The target is an N-acetylmuramoyl-L-alanine amidase from Bacteroidales.

Target sequence: MRQENIRYIVVHCSATRCTMDYTEVMLERDHKARGFRHAGYHFYVRRSGSIIPLRPLDEVGAHARGYNACSWGVCYEGGLDATGQPTDTRTEAQQRALRLLLIRLHRLAPESIILGHRDLSPDRDGDGEVEPHEWIKVCPCFDARQAYRLISEGREVYDA

Starting minibinder: NFLELIRLLLEDLVKVFKLEGMEEEIKEVEEKLEKGDVEEAFESMEKLFEKVLEEFKKNENVSDEAFDELGEMQMEFQELKFHYKNYKKKQ

The predicted pose of the binder on its target:
């Protein structure tokens, strides 16, 4: 997969409670148990702000069906509060690490748009009671498209 | 609503992987969907995913891409289960 083909940088969460440590070893194990050959993201950002590389940037990920061949996947640890409810659980360290990482990735793929996973899924309306995309697509539990809009527009560089 | 979403995921799974030899497991899911029993439909779908993964592991011809796609579909299913649990708590 070539950098020139990257159109999206997709932000995910691990969908784990902010009160637990969900290490990259656990994430890899759980993805394999579900069928994956390896964890499907390119990066994992721990609650401490540590940036863990997973798949190489030239390898097609497995994180957004229909978009994997044209995207990089960035997952942060968390997304659920202590009671298991979807919440923006990003630590200050994670917020800084995500911004730094996304600026660097966008520099490598300057035409890419930074989105949340919830921004890419097709609307699967099956009934009139609950919109499927609203229920299925809370990941990454904050509005990544809006939060990183200036990076996508090439208008944000390093914050010191 | 949830029954329709499970049906769409079942149809997607069968369309993508064909699932030859799993007609009984597929029929089980379809029967629970027809009865309108959401919880049993989830349970039978869980068993179907487990069986598909077991058969993939036995077959040396299954590509890494097919394994990854099964993993992604499993994640979609787990997300649907999560939403159903939350919906049920509000009942």
């Amino acid at each position: 997969m070539r950098q020139e083909n990257i159109r999206y940088i997709v932000v995910h969460c691990s969908a784990t409670r902010c009160t637990m440590d969900y290490t990259e070893v656990m994430l890899e194990r759980d993805h394999k148990a579900r069928g994956f050959r390896h964890a499907g993201y390119h990066f994992y950002v721990r609650r401490s702000g540590s940036i863990i590389p997973l798949r190489p940037l030239d390898e097609v990920g497995a994180h957004a069906r229909g978009y994997n061949a044209c995207s990089w996947g960035v997952c942060y640890e968390g997304g659920l509060d202590a009671t298991g409810q979807p919440t923006d659980t990003r630590t200050e360290a994670q917020q800084r690490a995500l911004r730094l990482l996304l600026i660097r990735l966008h520099r490598l793929a300057p035409e890419s748009i930074i989105l949340g996973h919830r921004d890419l899924s097709p609307d699967r309306d099956g009934d009139g009671e609950v919109e499927p995309h609203e229920w299925i697509k809370v990941c990454p539990c904050f509005d990544a498209r809006q939060a990183y809009r200036l990076i996508s527009e090439g208008r944000e560089v390093y914050d010191a | 609503n949830f029954l329709e979403l499970i049906r769409l995921l079942l149809e997607d799974l069968v369309k993508v992987f064909k699932l030859e030899g799993m007609e009984e497991e597929i029929k089980e899911v379809e029967e629970k969907l027809e009865k309108g029993d959401v919880e049993e439909a989830f349970e039978s779908m869980e068993k179907l995913f487990e069986k598909v993964l077991e058969e993939f592991k036995k077959n040396e011809n299954v590509s890494d891409e097919a394994f990854d796609e099964l993993g992604e579909m499993q994640m979609e299913f787990q997300e649907l289960k999560f939403h159903y649990k939350n919906y049920k708590k509000k009942q």

All structures and binding effects described here come from computation, not from experiment.

The first variant combines F67M and Q78M and is expected to be a weaker binder than the starting design, which remains the incumbent. Both changes lie in the binder's fourth helix. Phe67 rests against the target's Gly35 and Arg37, whereas methionine keeps only the Gly35 contact. Met78 packs against target Arg34, which Gln78 only grazes. Losing a flat ring beside Arg37 may outweigh that gain, although the paired changes cannot be judged separately.

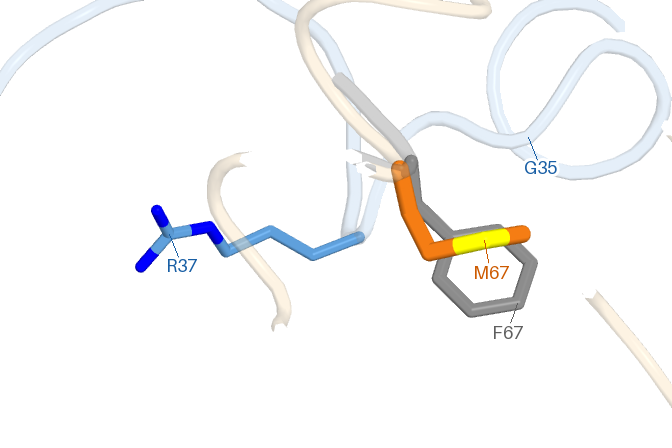
F67M beside target Gly35 and Arg37, with the old side chain in gray, the new one in orange and target residues in blue. The close-ups each come from a single predicted structure, whose polar contacts are dashed; the description keeps to bonds found in a majority of the models.

N86L gives what is expected to be a stronger binder, and this becomes the incumbent. Near the end of the fourth helix, Asn86 makes only glancing contact with target Gln85. Leucine settles against target Pro86, whose nonpolar ring probably suits a hydrocarbon side chain better than an amide.

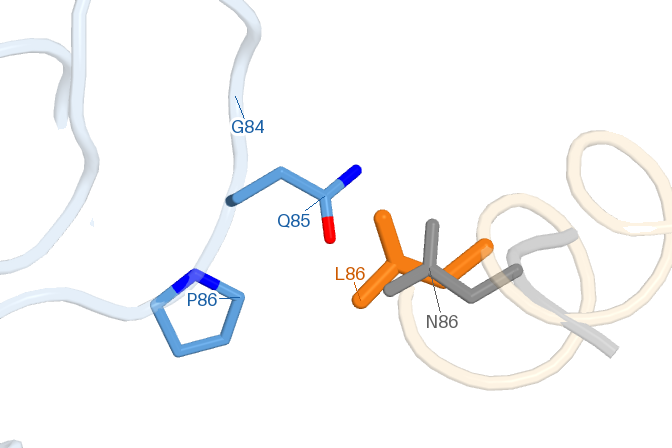
N86L beside target Gly84, Gln85 and Pro86.

With E72Q and Q74V added, the design is expected to bind more strongly, and both changes are carried forward. Like the glutamate, Gln72 lies against target Phe36, Ala62 and Arg65 and hydrogen-bonds to Asn68 and the His63 backbone, but it gives up the backbone bonds to Ala64 and Arg65. Val74 preserves the packing against target Arg34, which gains a hydrogen bond from binder Gln78. A neutral amide may be cheaper to bury than a charge, or the arrangement around Arg34 may improve; neither change is tested alone.

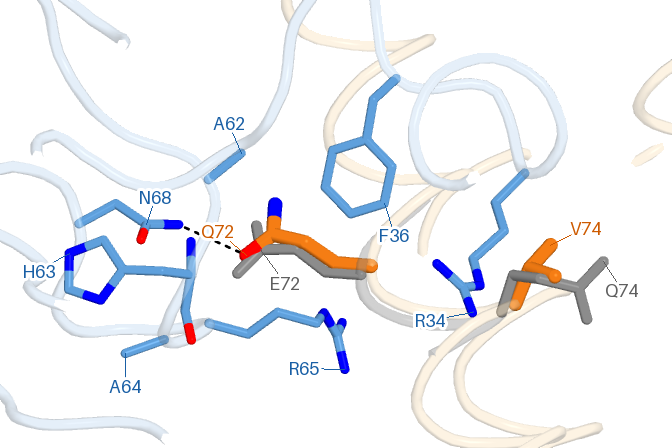
E72Q and Q74V among target Arg34, Phe36, Ala62 to Arg65, and Asn68.

The pairing of L70W and M75S is expected to make a far weaker binder. Position 70 only skirts the target with either side chain. Met75, however, lies across target Arg34 and Phe36, and serine replaces that packing with a hydrogen bond to Arg34. The likeliest cost is the loss of nonpolar cover for Phe36, though the bulky tryptophan may contribute.

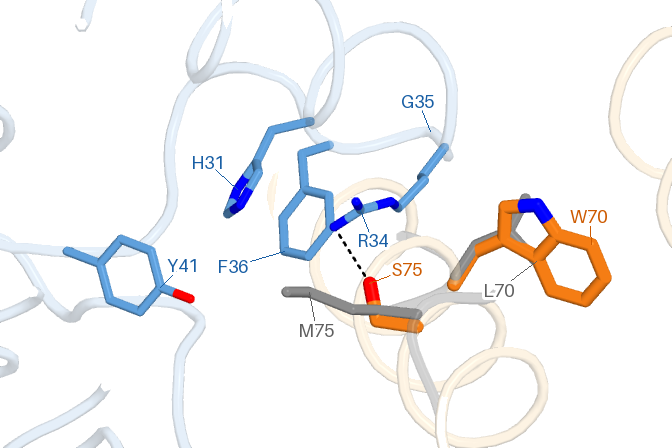
M75S and L70W near target Arg34, Gly35 and Phe36.

Next come F67D and D68P, and much weaker binding is predicted. In the incumbent, Phe67 covers target Gly35 and Arg37, while Asp68 forms a salt bridge with target Arg55, hydrogen-bonds to the Arg37 backbone and touches Ala62. The variant cannot be placed reliably on the target, so its contacts are unknown. Plausibly, it suffers from losing both the ring and the well-placed acid, and from proline's tendency to disrupt a helix.

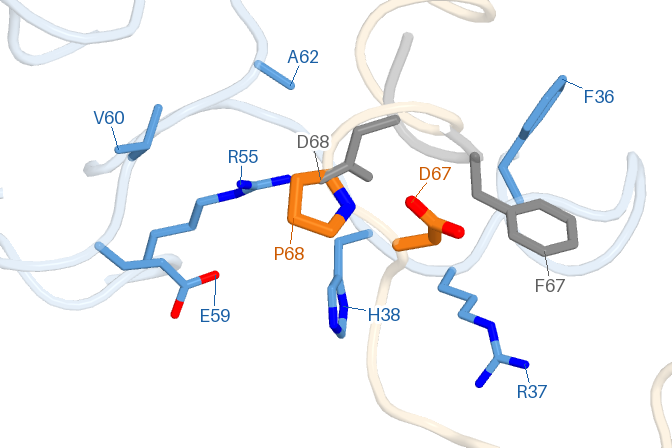
D68P and F67D with target Arg37, Arg55 and Ala62.

A variant carrying L8H and G71E is also expected to be a far weaker binder. Leu8, in the first helix, has no consistent target contact, while Gly71, in the fourth, just brushes target Arg34, Gly35 and Phe36. No dependable bound structure emerges. There may be little room for a side chain at position 71, or histidine may disturb the binder's own packing.

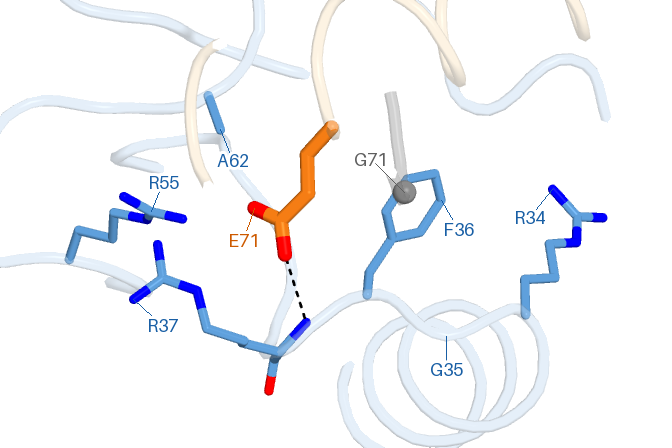
G71E facing target Arg34, Gly35 and Phe36.

Together, E76R and E79Y are predicted to weaken binding greatly. The incumbent's Glu76 pairs with target Arg65, and its Glu79 leans on target Trp135. How the variant would sit is uncertain, but replacing an acid with arginine next to Arg65 suggests charge repulsion.

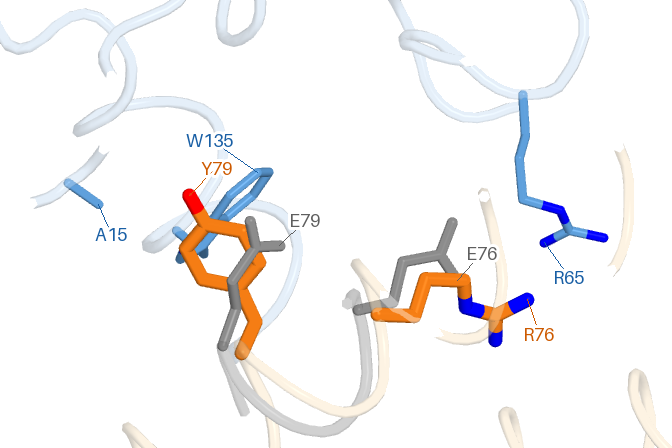
E79Y and E76R, overlaid on the incumbent's pose, with target Ala15, Arg65 and Trp135.

With N1M and L5I, the design is expected to bind about as well as the incumbent, and neither change is kept. At the binder's amino terminus, Met1 grazes target Trp135, where Asn1 has no lasting contact. In the first helix, Leu5 barely reaches target Glu131, whereas isoleucine rests on Pro132. These peripheral contacts seem to add little.

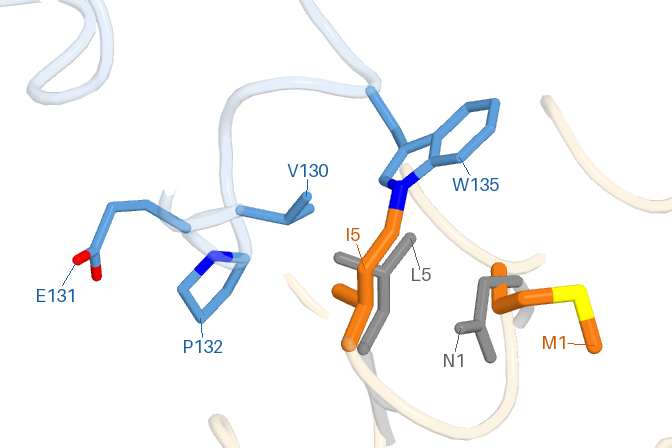
L5I and N1M near target Glu131, Pro132 and Trp135.

H83N likewise leaves predicted binding about level, so the incumbent stands. His83, late in the fourth helix, lies against target Trp135, and asparagine lies against neighboring Ile136 instead. One modest contact apparently substitutes for the other.

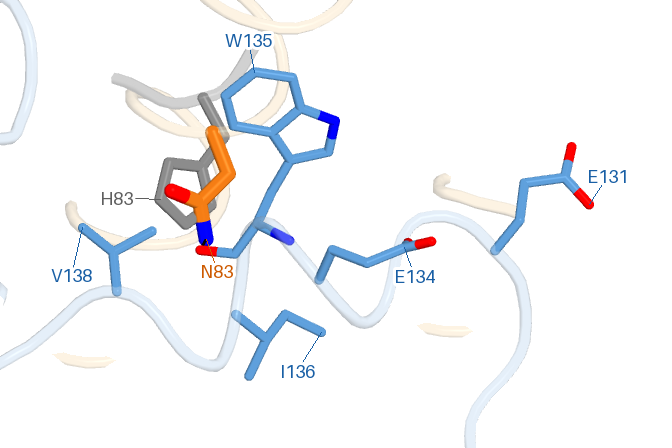
H83N beside target Trp135 and Ile136.

On its own, E76K is expected to produce a much weaker binder. The salt bridge from Glu76 to target Arg65 disappears, and the binder adopts a different pose, with Lys76 only grazing target Arg104. This isolated change supports the inference that a positive charge at position 76 is incompatible with the nearby Arg65.

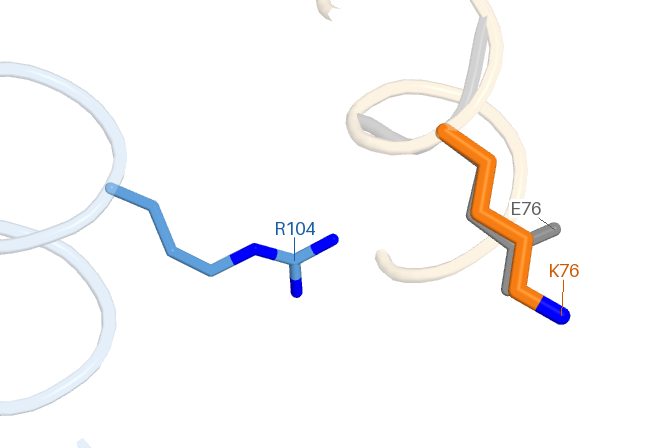
E76K with target Arg104, the incumbent being overlaid on the variant's pose.

The F67Y variant is expected to be a comparable binder and is not adopted. Tyrosine covers target Gly35 and Arg37 just as phenylalanine does. The shared aromatic ring seems to be what matters, with no evident benefit from the hydroxyl group.

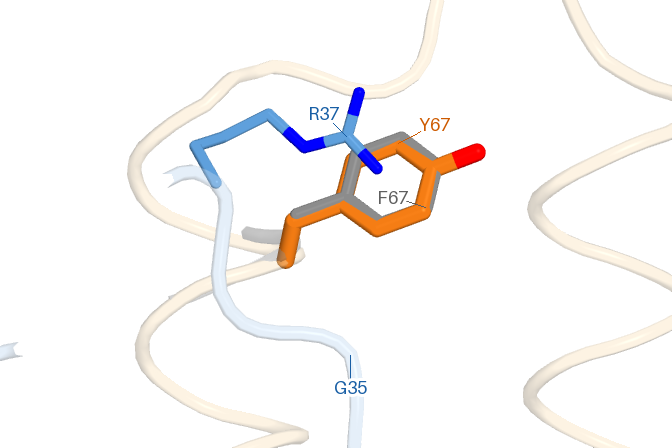
F67Y against target Gly35 and Arg37.

Combining E69L with E79Y makes little difference to predicted binding, and the incumbent stays. Leu69 exchanges the glutamate's salt bridge with target Arg65 for packing against the same residue. Tyr79 keeps the contact with target Trp135 and also reaches Ala15. The changes may each be neutral or may offset one another. Since tyrosine is tolerated here, E76R is the likelier cause of the earlier result for E76R with E79Y.

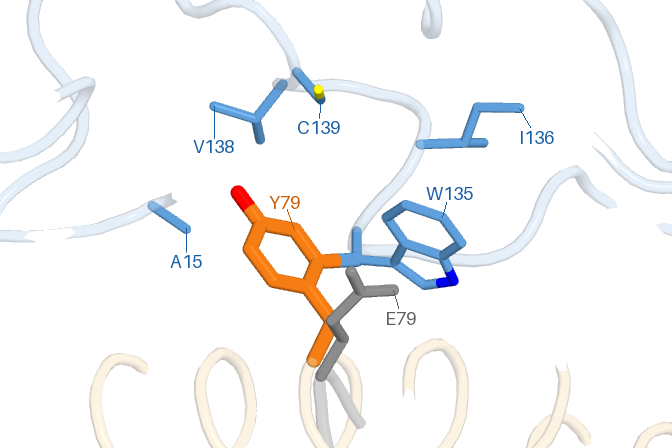
E79Y near target Ala15 and Trp135.

For F67S, the expectation is a weaker binder. Serine is too short to replace the ring's packing and scarcely meets target Gly35, Phe36 and Arg37. Binder Asp64 gains a salt bridge with Arg37, but this apparently does not make up for the lost surface.

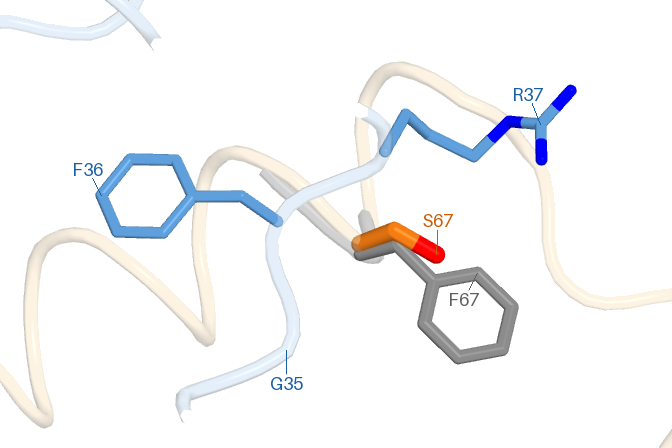
F67S beside target Gly35, Phe36 and Arg37.

When L53Y accompanies V74D, binding is expected to be far weaker. Leu53, in the third helix, only skims the target, whereas tyrosine packs against target Arg34 and hydrogen-bonds to its backbone. Asp74 replaces valine's packing with a salt bridge to the same arginine. These look like gains, but binder Gln78 loses both its hydrogen bond and its packing there. The new partners may displace a better arrangement, although the contacts do not fully explain so large a decline.

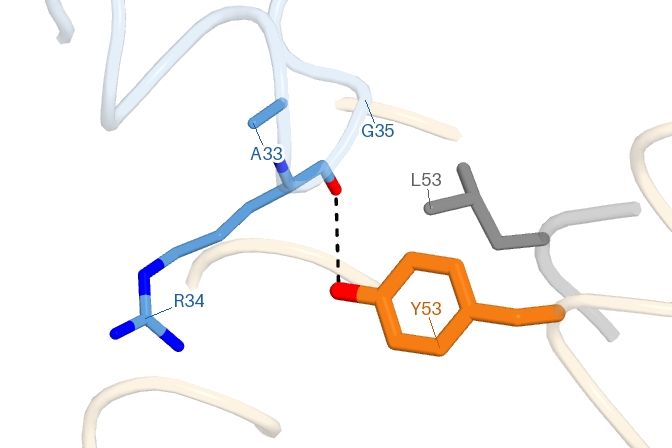
L53Y near target Ala33, Arg34 and Gly35.

E76D is expected to bind about as strongly as the incumbent and is not retained. The shorter acid loses the salt bridge with target Arg65 and rests against Trp135. Meanwhile, binder Glu79 pairs with target Lys137, and binder His83 leaves Trp135. The bridge from position 76 thus appears replaceable, suggesting that lysine and arginine do harm through their positive charge more than through the loss of that bridge.

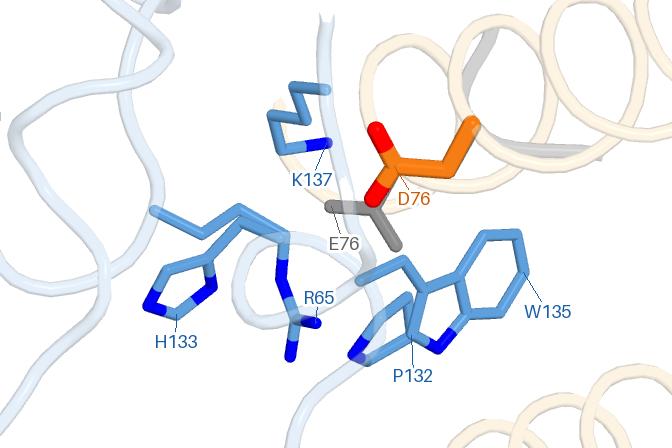
E76D with target Arg65, Trp135 and Lys137.

A design with F67L and Q72T is predicted to be a far weaker binder. It has no trustworthy placement on the target, so only the old contacts offer clues. Leucine removes the aromatic ring beside target Arg37, and threonine is probably too short to reproduce Gln72's hydrogen bonds to target His63 and Asn68. Either loss could matter.

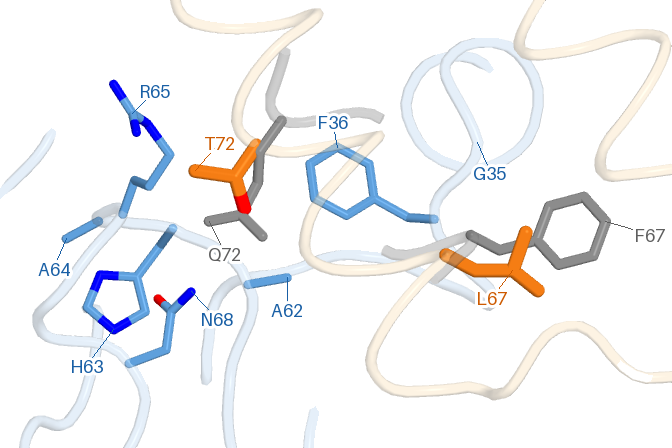
Q72T and F67L with target Gly35, Phe36, His63 and Asn68.

F67I together with K89S is expected to bind much more weakly. Isoleucine packs against target Phe36 and Arg37, giving up phenylalanine's contact with Gly35. At the end of the fourth helix, Ser89 loses the faint contact that lysine makes with target Thr83. New interactions from binder Asp64 and His83 do not compensate. A branched side chain may fit poorly where a flat ring lay, but K89S cannot be excluded as a cause.

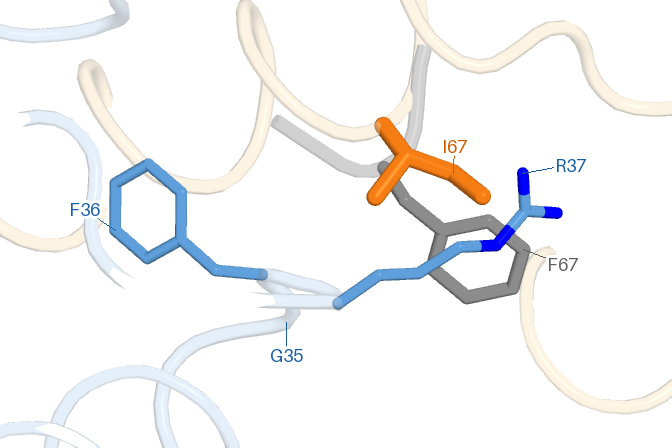
F67I beside target Gly35, Phe36 and Arg37.

The best design overall carries N86L, E72Q and Q74V. It is expected to be a stronger binder than the starting design, and its interface is modelled with confidence.

Final sequence: NFLELIRLLLEDLVKVFKLEGMEEEIKEVEEKLEKGDVEEAFESMEKLFEKVLEEFKKNENVSDEAFDELGQMVMEFQELKFHYKLYKKKQ

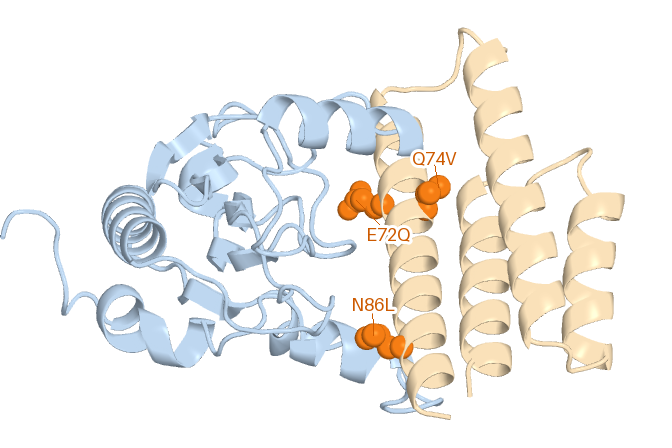
The final complex, with the target in pale blue, the binder in pale orange and the side chains changed by E72Q, Q74V and N86L as orange spheres.

The predictions favor a binder whose fourth helix carries the interface, presenting both acids and nonpolar surfaces to an arginine-rich site. They prefer an aromatic ring, phenylalanine or tyrosine, at position 67 against target Gly35 and Arg37, and leucine over asparagine at position 86 against target Pro86. Either acid serves at position 76. Less directly, paired changes support keeping Asp68 for target Arg55, glycine at position 71, the long neutral amide of Gln72 for target His63 and Asn68, and Val74, Met75 and Gln78 around target Arg34.

The clearest things to avoid are a positive charge at position 76 and loss of the ring at position 67. The predictions also caution against proline at position 68, short polar side chains at positions 72 and 75, and rebuilding the contacts around target Arg34 merely to add polar bonds. Binder positions 1, 5, 69, 79 and 83 tolerate the changes tried, apart from E79Y when paired with E76R, but show no predicted gain.